# Mutating a nanobody against a phage gp6-like connector protein

A helix-borne tyrosine stood out at this site, meeting three CDR2 residues of the starting nanobody. It belongs to the target, the phage gp6-like head-tail connector protein from Fructilactobacillus fructivorans. Every structure and binding effect here was predicted by computer, and none was measured in a lab.

Target: MPELNDFKDTIKVLGNDEDSLLQGYLNVAEANVQNAVGSNVPGFFERDEIRDAYNICVYSLAGAFYTYRIALSDTPTYDVSFTYKSLIGFMRSKYDVLESEQNEDDDNG

Starting nanobody: EVQLVESGGGLVQTGDSLRLSCAASGSTDVFFRMAWFRQAPGKQRELVARVAVLGETHYADFAKVRFTISRDTAKQTVYLQMSSLRPEDTAVYYCAVAALDGSYWGQGTQVTVSS

In silico complex, binder last:
Amino acid sequence: MPELNDFKDTIKVLGNDEDSLLQGYLNVAEANVQNAVGSNVPGFFERDEIRDAYNICVYSLAGAFYTYRIALSDTPTYDVSFTYKSLIGFMRSKYDVLESEQNEDDDNG
Amino acid sequence: EVQLVESGGGLVQTGDSLRLSCAASGSTDVFFRMAWFRQAPGKQRELVARVAVLGETHYADFAKVRFTISRDTAKQTVYLQMSSLRPEDTAVYYCAVAALDGSYWGQGTQVTVSS
Repeated sequence: MPELNDFKDTIKVLGNDEDSLLQGYLNVAEANVQNAVGSNVPGFFERDEIRDAYNICVYSLAGAFYTYRIALSDTPTYDVSFTYKSLIGFMRSKYDVLESEQNEDDDNG
Repeated sequence: EVQLVESGGGLVQTGDSLRLSCAASGSTDVFFRMAWFRQAPGKQRELVARVAVLGETHYADFAKVRFTISRDTAKQTVYLQMSSLRPEDTAVYYCAVAALDGSYWGQGTQVTVSS
């Protein structure tokens, strides 16, 4: 699961002065990623085959929030957009299958 | 692709208030920063105010007291409340947003403040 110190290592931030701000960006990024994928499969983001993609996706988005909070207006990071969309697509494909199987099992009742 | 629709400009008198709105559509991504700029005739475009995703704001010195920026994340809309307007505030006001795939600009809304 996403953790502040791992995030700081990912974006190479030293020191602790911005920890509250960075945690805020992680929280918003997690919410956005989960909304883009889905929340009806319990424990989905903790599964071994998902967790690394989820963490990378969250850190990529949170890193963009941090960069663009004060950045000059004309230099966005296009690599972040590609990475984010690719990982959302991967997680979506797995999520949709598991959600469908979950619904079929519930109908056995 | 993001599309921006600005509204709320117009002709007002010195001392009046005016609220500008800018609605973003066509993207499901979070906007990292939303901002208002203005450009008066013969002058360079200048920042008025910006607001980041956690609500952090920054204002140009001329705007600090008289203007307030806010955003409604659910509507993907940024507002600029302008108070105590003066003739020198006459300009085209532009909305700008930063998204994952780049920055986007509105076409502008005219604000004219008569003496």

Numbering runs sequentially along each chain, without an antibody scheme. All mutations were in the nanobody, and each mutant was compared with the working design, the best up to that point.

## 1. R33L, A52D, A99L

Together, R33L, A52D and A99L left the score about level. In CDR1, Leu33 packed on target Ala71 and Leu72, where arginine had only brushed the surface. CDR2's Asp52 gained a hydrogen bond to target Tyr25, but binder Glu56 lost its own, suggesting an even trade. CDR3 position 99 stayed peripheral.

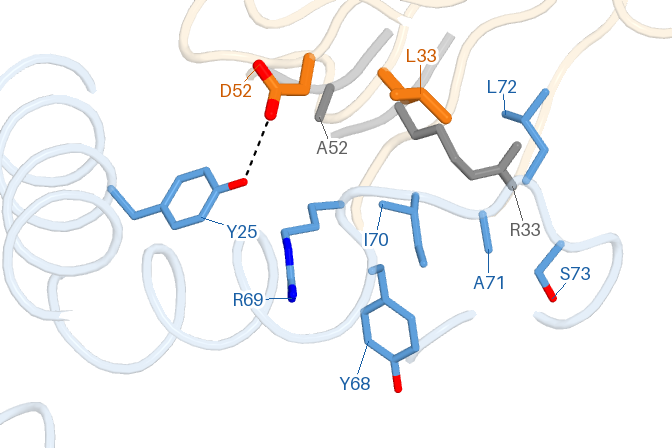
R33L and A52D near target Tyr25, Ala71 and Leu72, with old side chains gray, new ones orange and target residues blue. In every panel, a dashed line is a polar contact in that particular model; the text follows the consensus of the predictions, so the two can differ.

## 2. G102D

G102D was computed to be neutral. This CDR3 glycine had grazed target Pro76, and aspartate found no lasting partner, so little changed hands.

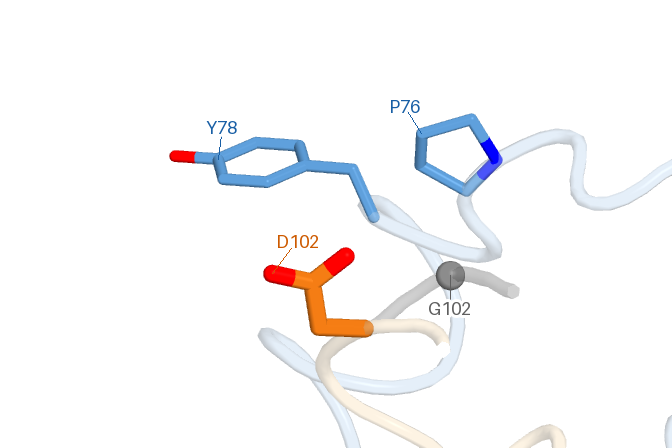
G102D beside target Pro76 and Tyr78.

## 3. A52D, L54N

The mutant with A52D and L54N was inferior by the score and could not be placed reliably. CDR2's Leu54 had lain against target Gly24, Tyr25 and Val28, a nonpolar patch ill suited to an amide. Since Asp52 had been tolerated in mutant 1, Asn54 was the likelier cause.

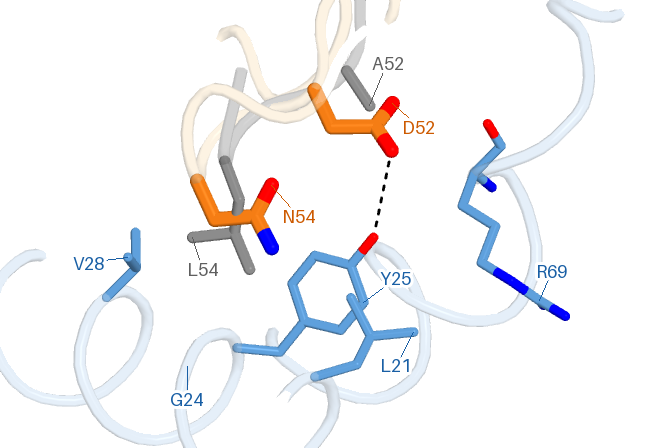
L54N and A52D near target Gly24, Tyr25, Val28 and Arg69.

## 4. L54V

L54V alone was expected to hurt, and its binding mode was uncertain. Valine is nonpolar but one carbon shorter than leucine, so it may have fallen short of the target's Gly24, Tyr25 and Val28.

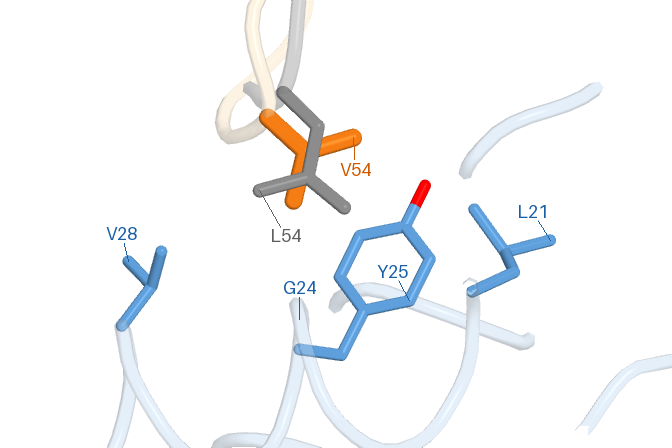
L54V facing target Leu21, Gly24, Tyr25 and Val28.

## 5. L54N, L100Y, S103G

Combining L54N, L100Y and S103G was computed to be highly unfavorable, with no dependable model of the complex. Besides replacing Leu54, it put a bulky ring where CDR3's Leu100 had met target Leu61, Ser81 and Tyr84. It also removed the Ser103 hydroxyl, which had bonded to the backbone of target Ser73. Any of these could have contributed.

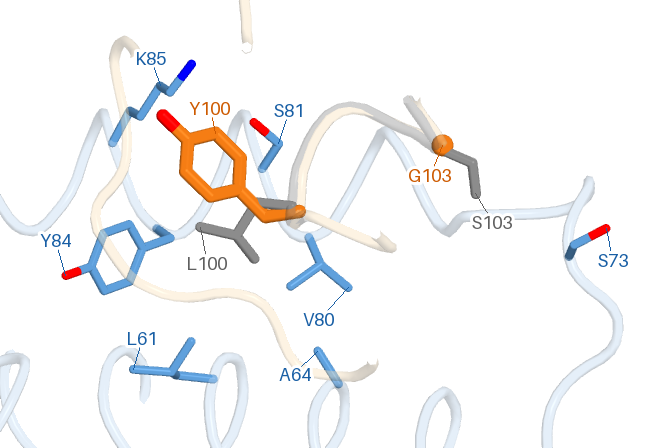
L100Y and S103G, laid onto the earlier design's pose, near target Leu61, Ser73, Ser81 and Tyr84.

## 6. V30I, F32L

The CDR1 pair V30I and F32L proved superior by the score and entered the working design. Val30 had touched target Asn32 and Phe65, whereas the longer Ile30 packed on Phe65 and Tyr84. Leu32 kept phenylalanine's contacts with target Ala64, Phe65 and Tyr68. Binder Arg50 also gained a hydrogen bond to the backbone of target Arg69. Aliphatic side chains may have fitted better among these rings, though neither mutation was tested alone.

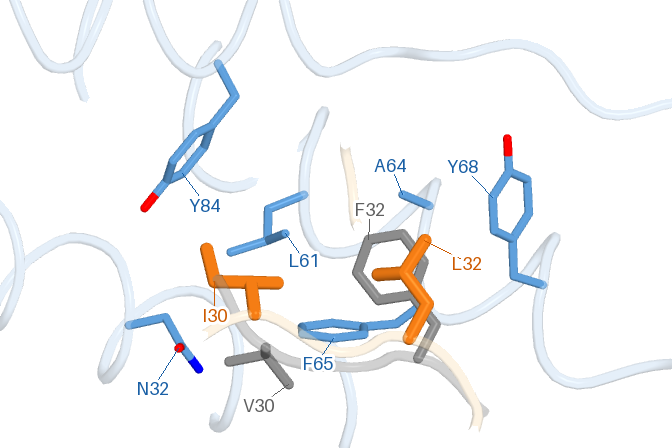
F32L and V30I among target Ala64, Phe65, Tyr68 and Tyr84.

## 7. R50Q

R50Q made no real difference to the score and was not kept. Like the CDR2 arginine, glutamine bonded to the backbone of target Arg69 and packed on Ile70, and it added both kinds of contact with Ala71. This loop apparently accepted a hydrogen-bond donor with or without a charge.

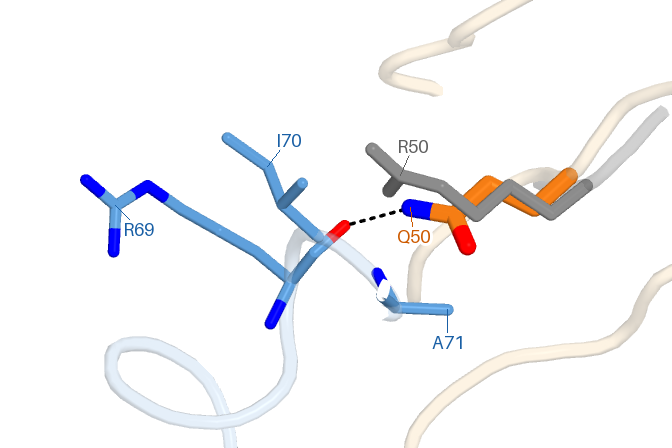
R50Q against target Arg69, Ile70 and Ala71.

## 8. L100I

L100I was expected to neither help nor hurt, so leucine stayed. Both isomers packed on target Val80, Ser81 and Tyr84, suggesting that the branch position mattered little. Binder Ile30 picked up target Asn32 without evident benefit.

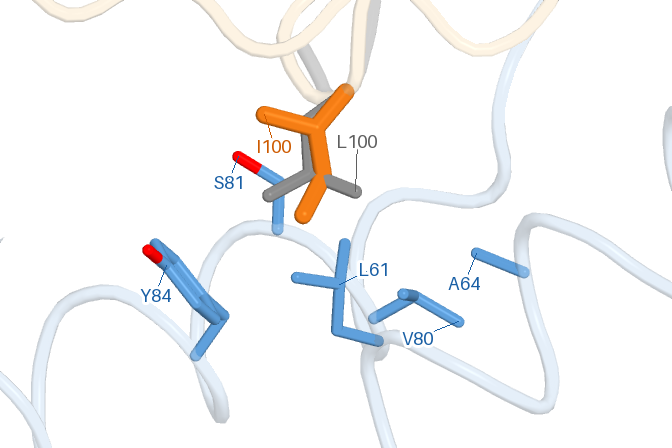
L100I beside target Val80, Ser81 and Tyr84.

## 9. V53P, E56D

V53P with E56D was computed to be unfavorable. Pro53 retained valine's packing on target Tyr25 and Phe65. However, Glu56 had packed on target Leu21 and hydrogen-bonded to Tyr25, while the shorter Asp56 only skimmed Tyr25. Binder Arg50 lost its backbone bond too. Proline may have stiffened CDR2 in an awkward shape.

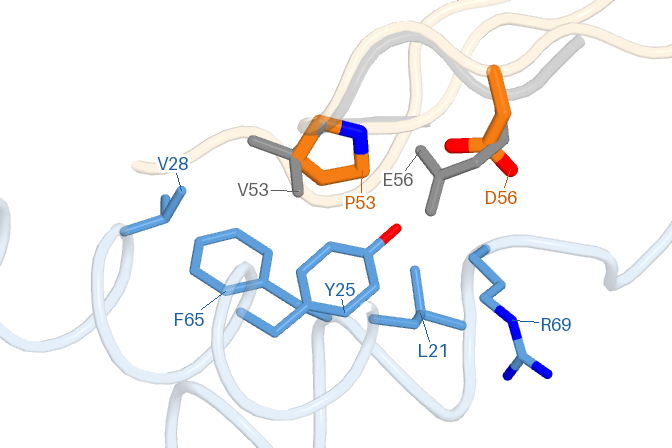
V53P and E56D near target Leu21, Tyr25 and Phe65.

## 10. V53G, L54I, E56D

V53G, L54I and E56D were jointly expected to help, and all three were carried forward. Gly53 gave up most of valine's packing, but Ile54 added target Leu21 to leucine's Gly24 and Tyr25. This time Asp56 held the Tyr25 hydrogen bond, though without glutamate's Leu21 contact.

Elsewhere, binder Arg33 packed on target Arg69, framework Phe37 met target Leu72, and the Leu100 backbone bonded to target Thr77. Glycine may have let CDR2 settle differently, but the credit belonged to the set.

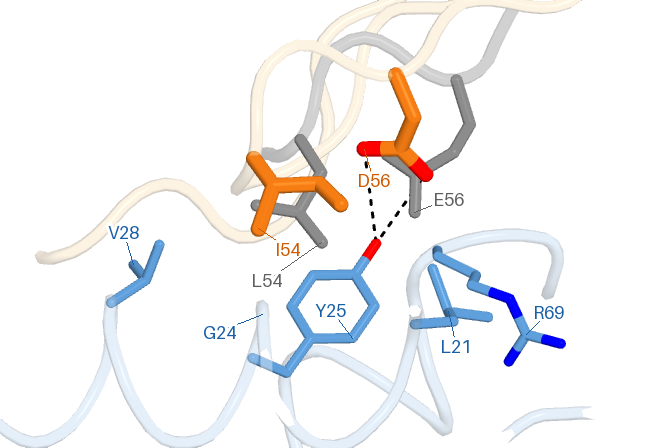
L54I and E56D around target Leu21, Gly24 and Tyr25.

## 11. R50S, D101E, S103G

By the score, the mutant carrying R50S, D101E and S103G was far inferior. CDR3's Glu101 formed a salt bridge with target Lys85 that aspartate had not made. Yet Ser50 and Gly103 lost the bonds to the backbones of target Arg69 and Ser73, and binder Arg33 shifted its bond from target Ala71 to Tyr68. A looser hold on this loop probably outweighed the new charge pair.

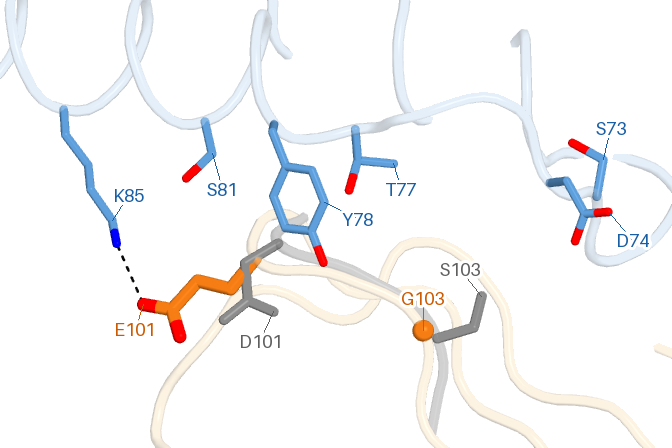
D101E and S103G near target Ser73, Ser81 and Lys85.

## 12. R33Q

R33Q came out computationally unfavorable. Arginine had packed on target Arg69 and bonded to the Ala71 backbone. Glutamine instead bonded to the Tyr68 and Arg69 backbones and touched Leu72. Binder Arg50 gained a bond to the backbone of target Ile70, while Leu100 lost target Val80. The extra hydrogen bonds may have come at the cost of overall fit.

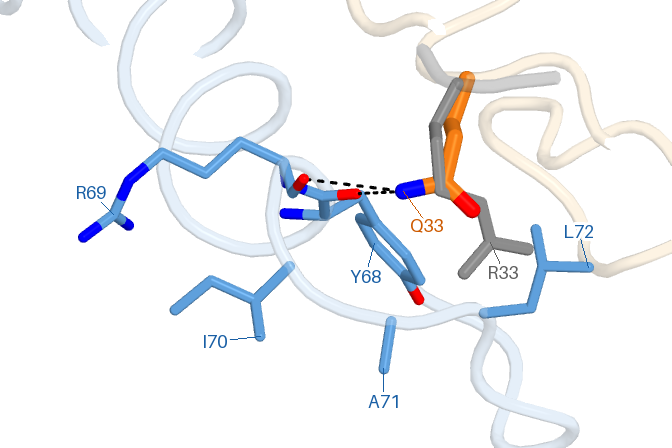
R33Q along target Tyr68, Arg69, Ala71 and Leu72.

## 13. F31I

F31I was superior by the score and joined the working design. Both side chains made only glancing contact with target Phe65, so the contacts did not explain the gain. An effect on CDR1's shape was one possibility.

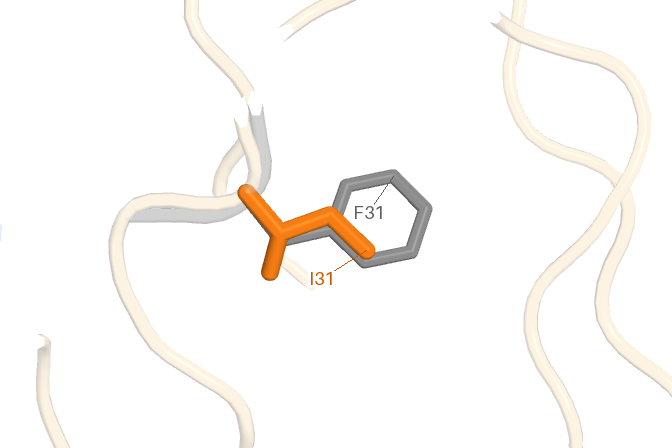
F31I, with no target residue close enough to draw.

## 14. G53P

G53P was expected to hurt badly. Proline packed on target Phe65, which glycine had merely brushed, but the interface rearranged. Binder Phe37 and Ala52 lost target Leu72 and Arg69, respectively. Binder Arg33 traded target Ala71 for backbone bonds to Tyr68 and Ser73, and Ser103 packed on target Asp74. As suspected in mutant 9, proline's restricted backbone seemed a poor match for this loop.

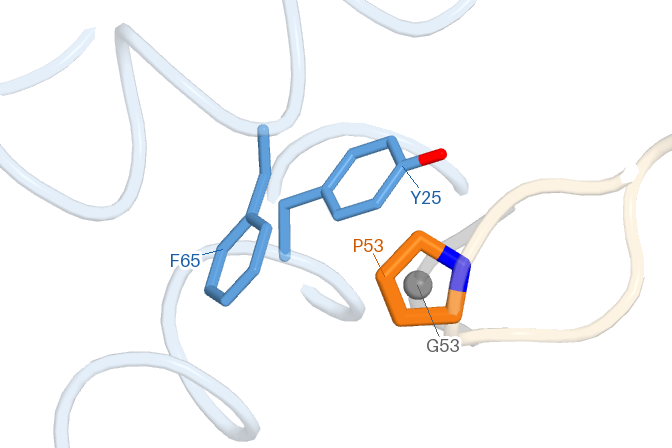
G53P near target Tyr25 and Phe65.

## 15. T28I

T28I was computed to be favorable and was kept. Neither residue at this CDR1 position held a steady target contact. Binder Asp56 gained packing on target Leu21 while Leu100 lost target Leu61, leaving the cause unclear and presumably indirect.

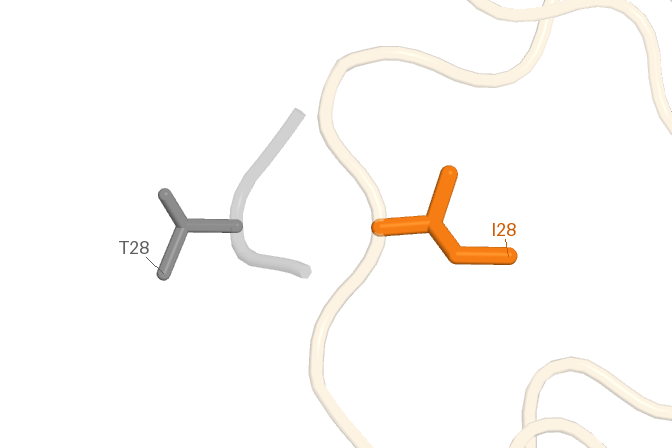
T28I, with the old binder laid onto the new pose and no target residue close enough to draw.

## 16. D56N, L100K

D56N plus L100K was far inferior by the score, and no trustworthy complex emerged. Asp56 had touched target Leu21 and bonded to Tyr25, whose hydroxyl may prefer a charged acceptor. Lysine put a positive charge where Leu100 had packed on target Ser81 and Tyr84, near Lys85. Either change could have been responsible.

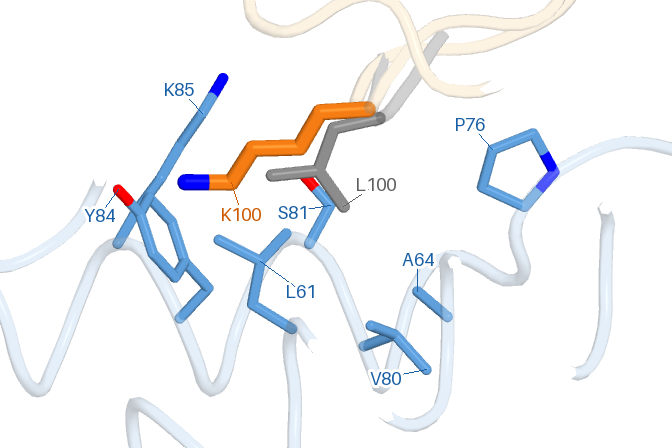
L100K, laid onto the earlier design's pose, near target Ser81, Tyr84 and Lys85.

## 17. I30H, A52I, D56E

I30H, A52I and D56E together were expected to hurt greatly, and the mutant's placement was unreliable. Ile30 had nestled among target Asn32, Leu61, Phe65 and Tyr84, where a polar ring might fit poorly. Ile52 may have crowded target Arg69, which alanine had touched. Glutamate at 56 had bonded to target Tyr25 in earlier designs, making it a weaker suspect.

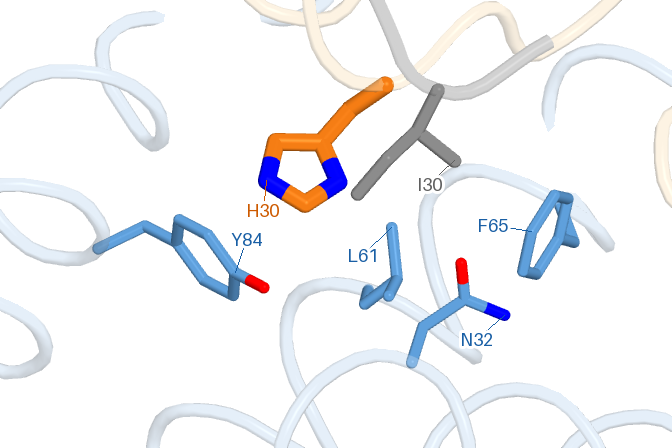
I30H among target Asn32, Leu61, Phe65 and Tyr84.

## What this target wants from a binder

Mutant 15 was the best overall, far superior to the start by the score and with a confidently predicted interface. It carried T28I, V30I, F31I, F32L, V53G, L54I and E56D.

Final nanobody: EVQLVESGGGLVQTGDSLRLSCAASGSIDIILRMAWFRQAPGKQRELVARVAGIGDTHYADFAKVRFTISRDTAKQTVYLQMSSLRPEDTAVYYCAVAALDGSYWGQGTQVTVSS

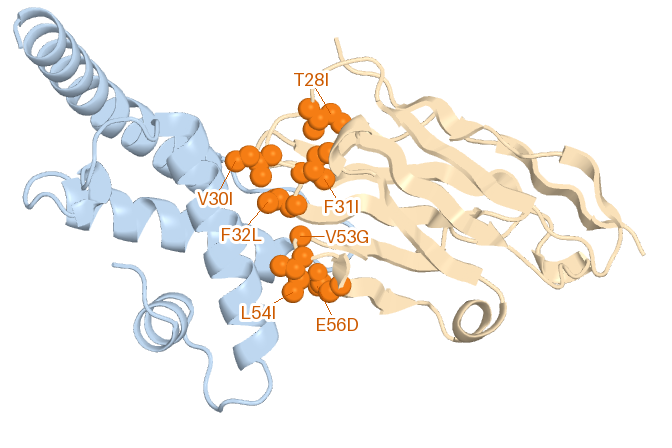
The final complex, with the target pale blue, the binder pale orange and side chains that differ from the start as orange spheres.

The predictions favored aliphatic side chains against the target's helices: Ile30 and Leu32 around target Phe65, leucine or isoleucine at 54 against target Gly24 and Tyr25, and either isomer at 100 against target Tyr84. They also favored isoleucine at binder positions 28 and 31, for reasons the contacts did not reveal.

Polar contacts completed the modelled interface. Binder Asp56 bonded to target Tyr25, and binder Asp29 paired with target Lys85. The target loop from Arg69 to Asp74 took backbone hydrogen bonds from binder Arg33, Arg50 (or glutamine) and Ser103, with Arg33 also forming a salt bridge to Asp74.

The predictions argued most clearly against proline at binder position 53, where the final design had glycine, and against valine at 54 and glutamine at 33. Asn54, His30, Ile52, Asn56, Tyr100, Lys100, Ser50 and Gly103 were also suspect in the binder, but appeared only in unfavorable combinations.